The target was an ABC transporter substrate-binding protein from Marinomonas, with this sequence: MFRFILAAILGLTTLQALAHPHVWVDTQYRVKVDATSIDQLEATWSLDLFTSTSLIAEYDIDANGELEGQEKLDMLEVLKSFETYGYFIKLKRDGTDFVPDEVHVMDVRIRDQMLWIRMAIHLPELVNLETSTLSLAFGDDELYFAMEPVEEGLVRLTGAFAEICTPAEREAEETSVAFWVDLTCKP

The starting design was a 90-residue minibinder: FDLEEQERRLRRLFEESGTAEELRRLLKELVVRLLARNGIEVRSEREFKKFFGGAGDAFFAAETKEELAATFREMMEQFQKFLEYQERRQ

Modelled complex:
Amino acid sequence: MFRFILAAILGLTTLQALAHPHVWVDTQYRVKVDATSIDQLEATWSLDLFTSTSLIAEYDIDANGELEGQEKLDMLEVLKSFETYGYFIKLKRDGTDFVPDEVHVMDVRIRDQMLWIRMAIHLPELVNLETSTLSLAFGDDELYFAMEPVEEGLVRLTGAFAEICTPAEREAEETSVAFWVDLTCKP
Amino acid sequence: FDLEEQERRLRRLFEESGTAEELRRLLKELVVRLLARNGIEVRSEREFKKFFGGAGDAFFAAETKEELAATFREMMEQFQKFLEYQERRQ
């Protein structure tokens, strides 16, 4: 049910000759490196203004510009419909596809009149960044969502070991991906 | 904000322009001024796309005047919804 509602709200019409995405999403992975082996990532999305306005109007019953209480819970439930698309998360470990174990939508807020979403991503196993490369991207293979890295960079590192780790941008061959980031830490 | 007025402006600019590039420039100027009157400043193509999403992307990728006109209409409908929501927040 919610998947159809989200699709209907976002509009399905397209200008066939242009073949361009319908939704723009600013994206960033946030990686806390308290150790050089990790099993969890965070990510943030910021939806474009038009898409945000449509969704906010649907779920902000009193039109006060804040998602609170049941309105927030209802929006969180709708956002779970992205699970069908794997939340557009693309990961590789040493060049091999690497699929999250679980993704949780942790929070949704209205920031600067746009929907801002925070997610927790649980990896299926611990990744030793001293001996392996974790590659990160967002992308929609159907090209409906443009998953655009924020200007500050797709990967933001924090934590005690962040200074010995390097997020290196790499050109993508896939049309659905802006670029990859290869994350490693010094041994 | 009045969709019929924007349609009349579109038709006038469509008739006056000789190329898609000329129409894009004229429509972009119109959209930027509409946003500015409503307190939204747009300084780059990225910001334009961030506000209008896929319709904004299609606007800059359009190759014909007809395609540009279609994307402009979509942006104006989306902007009307935005302004209606903003009024409800007042």

The site on the target combined a loop and strand from H20 to D26, a largely nonpolar helical patch from L49 to A57, and nearby residues such as D48, Q113, M114 and E151. The binder met it with its third, fourth and fifth helices. All structures and effects described here were computed, so they are plausible predictions that no experiment has checked.

We begin on the binder's fourth helix with A61Q, which replaced an alanine resting against the target's H20. Predicted binding was essentially unchanged, and the starting design stayed. The glutamine found no lasting partner, and binder R46 lost its salt bridge to target E151, so neither contact seemed decisive.

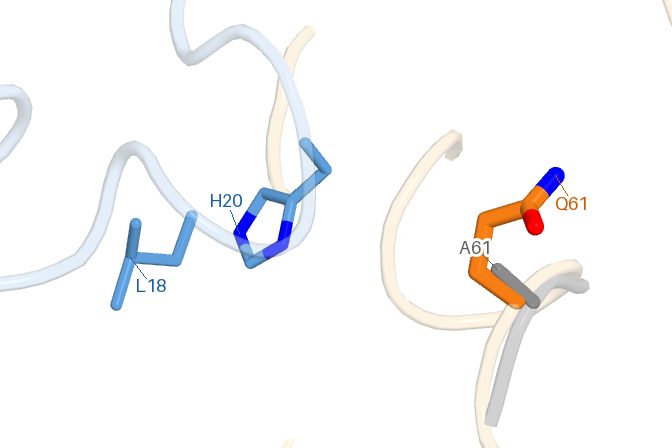
A61Q beside target L18 and H20, with the old side chain in gray, the new one in orange and target residues in blue. The close-ups each come from a single predicted structure, whose polar contacts are dashed; some don't hold up in repeat predictions, and the text doesn't count them.

The next step was G54V+D57E. The binder's G54 had made a backbone hydrogen bond with target H22, while D57 only grazed target H20, P21 and W24. The pair was predicted to diminish binding and was dropped. The variant could not be placed reliably on the target. Valine may have crowded a close backbone approach that glycine allowed, though the longer acid could also have contributed.

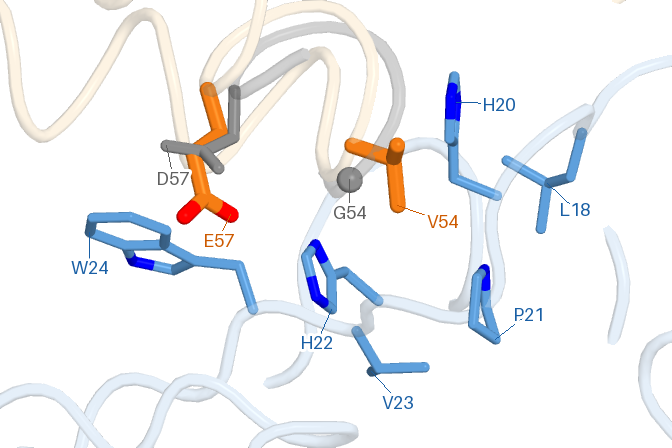
G54V+D57E with target L18 and H20 through W24.

On the fifth helix, F82Y added a hydroxyl to a ring that lay against the target's L49, T53 and Q113. This edit was predicted to boost binding, and it entered the best design so far. The tyrosine still touched L49 and Q113 and now hydrogen-bonded to Q113, while binder E74 picked up a contact with target L15. Tyrosine probably suited a spot where a nonpolar surface bordered a polar amide.

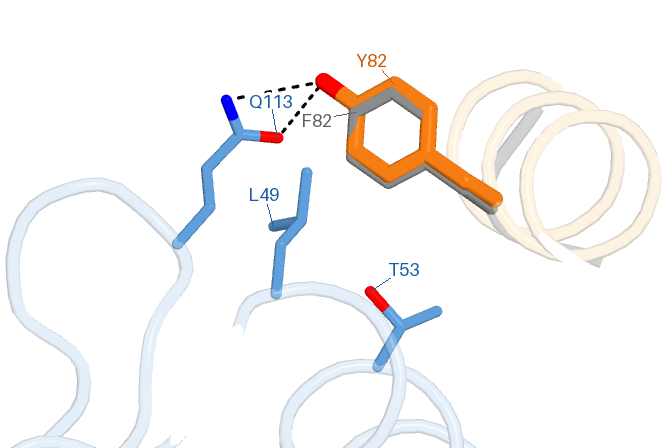
F82Y among target L49, T53 and Q113.

With Y82 in place, R89M changed an arginine near the binder's end that leaned on target A63. It made little difference to predicted binding and was not kept. Methionine touched the same alanine, suggesting that this contact needed no charge. Binder A58 and E74 lost their contacts with target H20 and L15, at no evident cost.

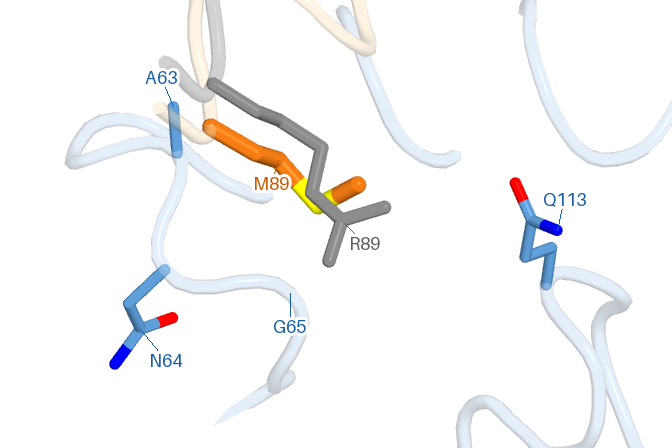
R89M near target A63, N64, G65 and Q113.

Then came G54Y+R89F, putting aromatic rings in place of the glycine bonded to target H22 and the arginine beside target A63. Together they were predicted to diminish binding sharply, and both were discarded. No dependable arrangement of the complex emerged. Since position 89 had accepted methionine, crowding at 54 seemed the likelier cause, but this step did not separate the two.

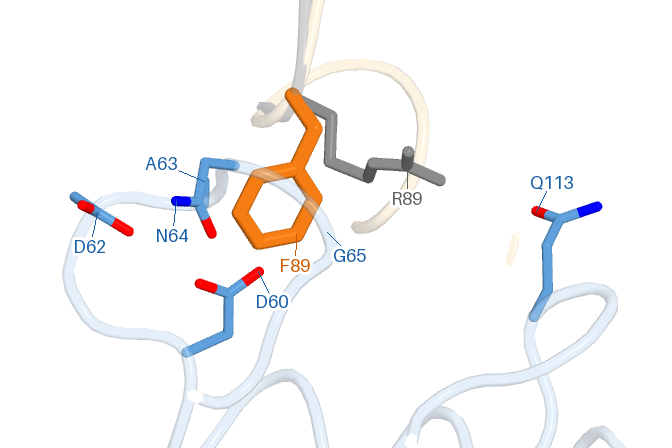
R89F, with the variant laid onto the earlier design's pose, near target D60, A63, G65 and Q113.

T71F replaced a threonine on the fifth helix that had no persistent contact with the target. Predicted binding held about level, so the threonine stayed. The new ring reached target H20, while binder E74 let go of target L15. The gain and loss may have offset each other, or both may have mattered little.

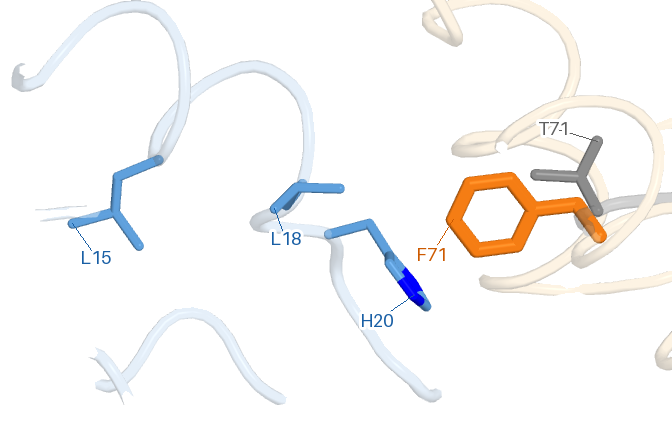
T71F alongside target L15, L18 and H20.

The following step was F51N+G54L. On the binder's third helix, F51 had rested on target L49 and M114 and shared a backbone hydrogen bond with target F50; G54 had its backbone bond to target H22. The combination was predicted to diminish binding and was set aside. Its placement was too uncertain to read contacts from. Either the loss of nonpolar surface at 51 or the added bulk at 54 could have been responsible.

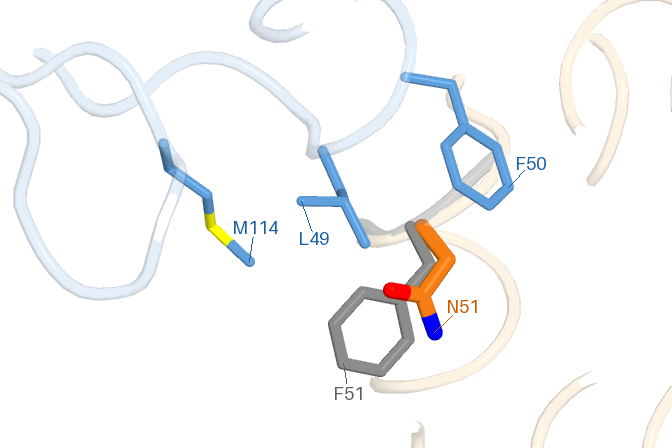
F51N facing target L49, F50 and M114.

G53Y altered the neighbouring glycine, in the binder loop between the third and fourth helices, where it brushed target H22, W24 and D48. This edit alone was predicted to diminish binding greatly, and the glycine was retained. Again the binder had no well-defined position. There may have been no room for a ring, or the turn may have needed backbone angles that glycine adopts most easily.

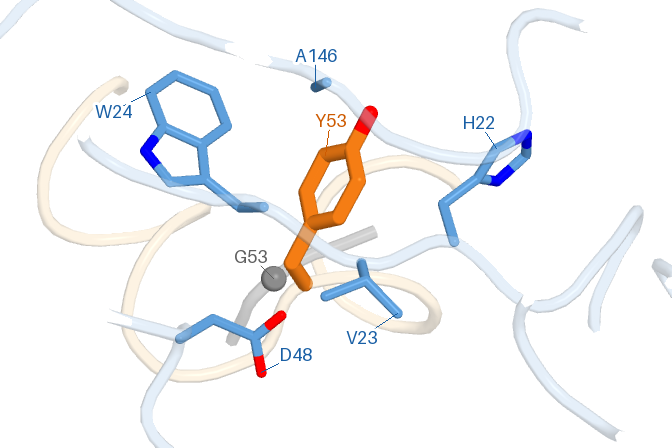
G53Y with target H22, V23, W24, D48 and A146.

F51V exchanged the phenylalanine lying on target L49 and M114 for a small, branched side chain. It was predicted to boost binding substantially, and V51 joined Y82 in the best design so far. Valine kept the backbone hydrogen bond to target F50 and now nestled against that residue instead of L49 and M114. Farther away, binder R89 eased off target A63. A compact nonpolar group probably fitted better where the two backbones met.

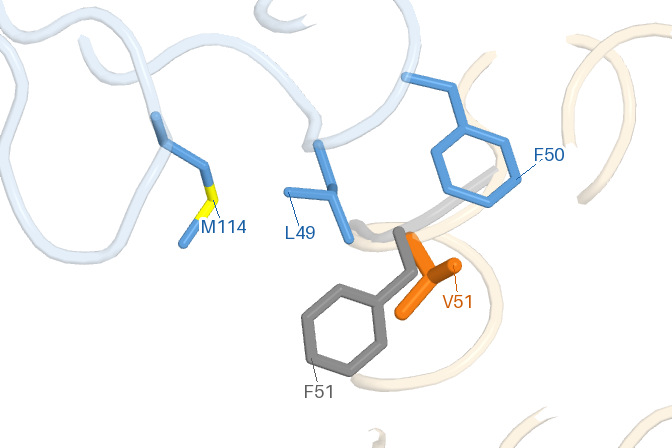
F51V next to target L49, F50 and M114.

R89K then swapped one positive side chain for another, at a binder position that now only skimmed target A63, G65 and Q113. The prediction for binding hardly moved, and arginine remained. Lysine settled against target N64 and G65, but contacts along this loop apparently added little.

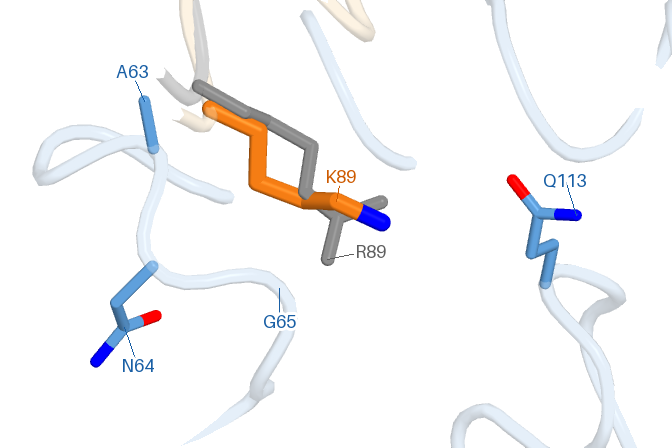
R89K beside target A63, N64, G65 and Q113.

V51W put the largest aromatic side chain where the binder's valine sat against target F50. Binding was predicted to diminish steeply, so valine stayed. Tryptophan preserved the backbone bond and touched target L49 and M114, much as phenylalanine had, and binder R88 gained a hydrogen bond to the backbone of target D60. Both rings thus fared much worse than valine, which suggested that a snug fit beside target F50 counted for more than reaching M114.

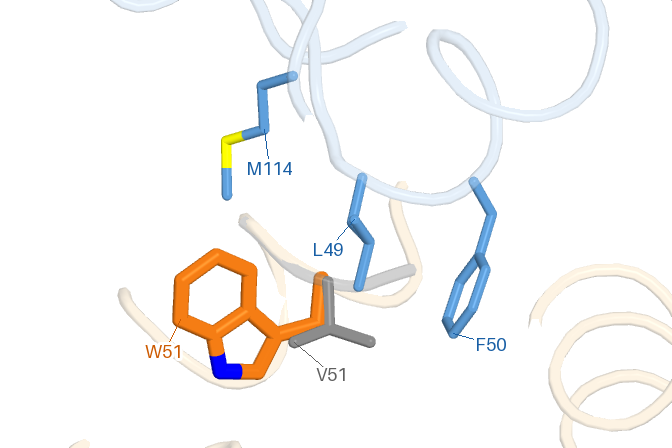
V51W with target L49, F50 and M114.

Also on the third helix, R46F replaced an arginine that formed a salt bridge with target D26, hydrogen-bonded to the backbone of target P149, and lay against target W24 and E151. The edit was predicted to diminish binding by a wide margin and went no further. Phenylalanine held on to W24 alone. Binder K50 also lost its hydrogen bonds to target S46 and its contact with D48, so the arginine probably both complemented this acidic patch and steadied the nearby lysine.

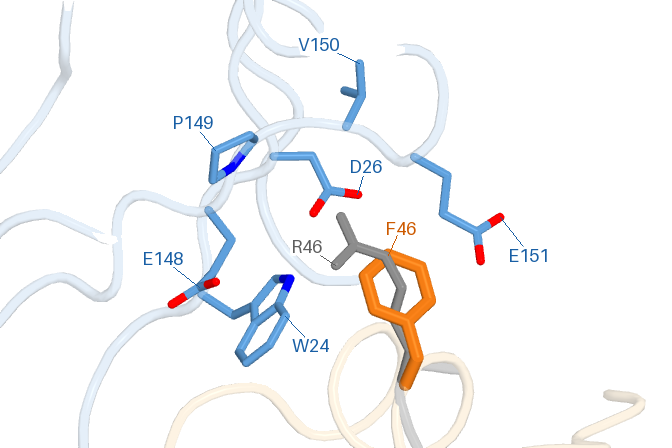
R46F among target W24, D26, P149 and E151.

K50F changed that lysine itself. It had made a salt bridge to target D26, hydrogen bonds to S46 and a backbone bond to L49, while touching D48 and M114. The ring was predicted to diminish binding, and lysine was kept. The backbone bond survived, and phenylalanine pressed against target W24, D26, S46, L47, D48 and M114. That broad contact apparently could not repay the loss of charge pairing and hydrogen bonding beside the aspartates.

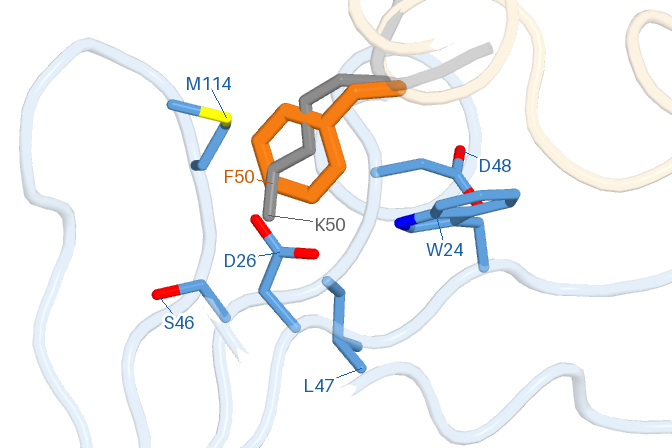
K50F surrounded by target W24, D26, S46, L47, D48 and M114.

F52N placed a small polar residue at the end of the third helix, where the binder's phenylalanine had rested on target F50. This was predicted to boost binding, and it was carried forward with V51 and Y82. Asparagine made only glancing contact with target D48 and F50, and binder K50 lost its contact with D48 and its bond to the backbone of S46. These contacts did not explain the gain, though relief from crowding was one possibility.

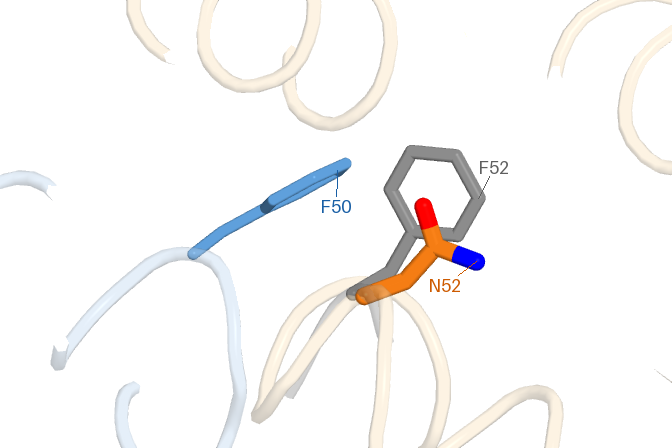
F52N beside target F50.

Next, K50Y+R88D removed two positive charges from the binder. K50 had paired with target D26 and hydrogen-bonded to S46, while R88 had touched target A63 and bonded to the backbone of A57. The pair was predicted to diminish binding severely, and neither edit was kept. Tyrosine still bonded to S46 but offered no salt bridge, aspartate scarcely reached A63, and binder D57 lost contact with target W24. A more negative binder was probably a poor match for this acidic site, although each edit's share was unclear.

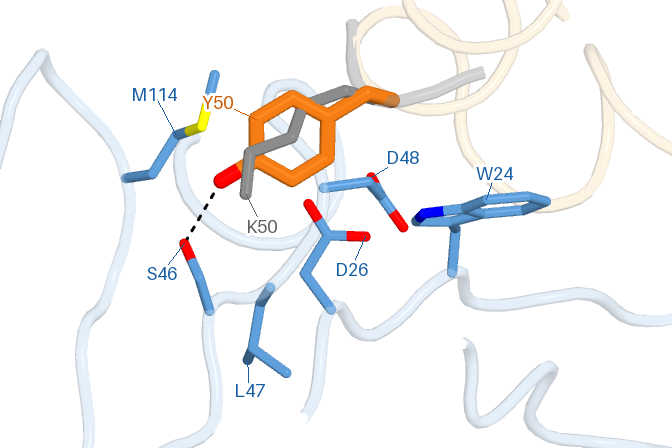
K50Y with target W24, D26, S46, D48 and M114.

N52T+D57V changed the binder asparagine hovering near target D48 and F50, along with the aspartate that by then lay on target P21 and W24. These edits were predicted to boost binding, and both were kept. Threonine made contact with target F50, and valine sat on P21 and W24. Binder K50 left W24 and recovered its contact with target D48 and its bond to the S46 backbone, while binder R89 gained a hydrogen bond to target Q113. Valine plausibly suited the proline and tryptophan rings better than a charged group did, but the credit belonged to the pair.

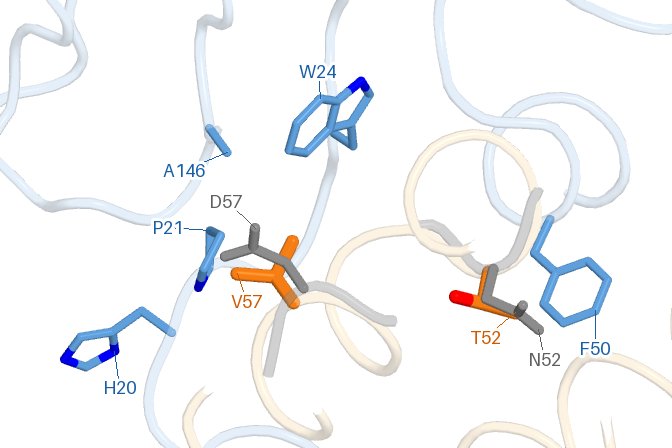
N52T+D57V near target H20, P21, W24, F50 and A146.

The best design overall differed from the start by F51V+F52T+D57V+F82Y and was predicted to bind far better, in a confidently modelled complex. Its sequence was: FDLEEQERRLRRLFEESGTAEELRRLLKELVVRLLARNGIEVRSEREFKKVTGGAGVAFFAAETKEELAATFREMMEQFQKYLEYQERRQ

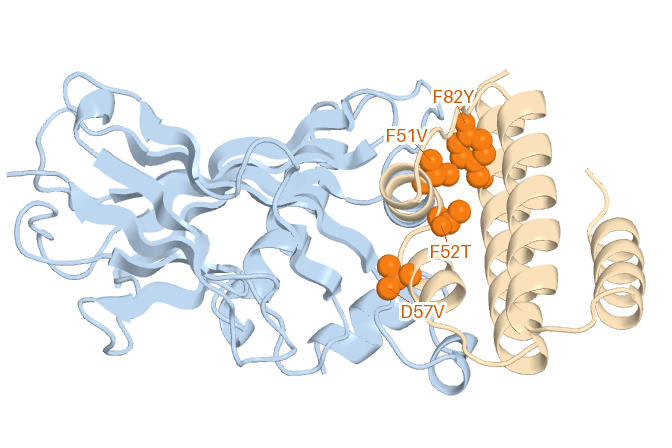
The whole final complex, with the target in pale blue, the binder in pale orange and the side chains that differ from the start as orange spheres.

So what did this target want from a binder? The predictions favored positive, hydrogen-bonding side chains at binder positions 46 and 50, arginine and lysine, both paired with target D26. Next to them, they favored compact residues against target F50: valine at 51 and threonine at 52, the latter tested only together with valine at 57, which lay on target P21 and W24. On the fifth helix they favored tyrosine at 82, with its ring on the target's nonpolar patch and a hydrogen bond to Q113. Binder K49, Q78, F79, Y85 and Q86 also lined the interface but were never varied, while single edits at 61, 71 and 89 changed little.

The predictions argued against aromatic rings at 46 and at 50 through 53, even where a ring touched more of the target. They favored keeping glycine at 53, and probably at 54, where every replacement fared poorly but always came with a second edit.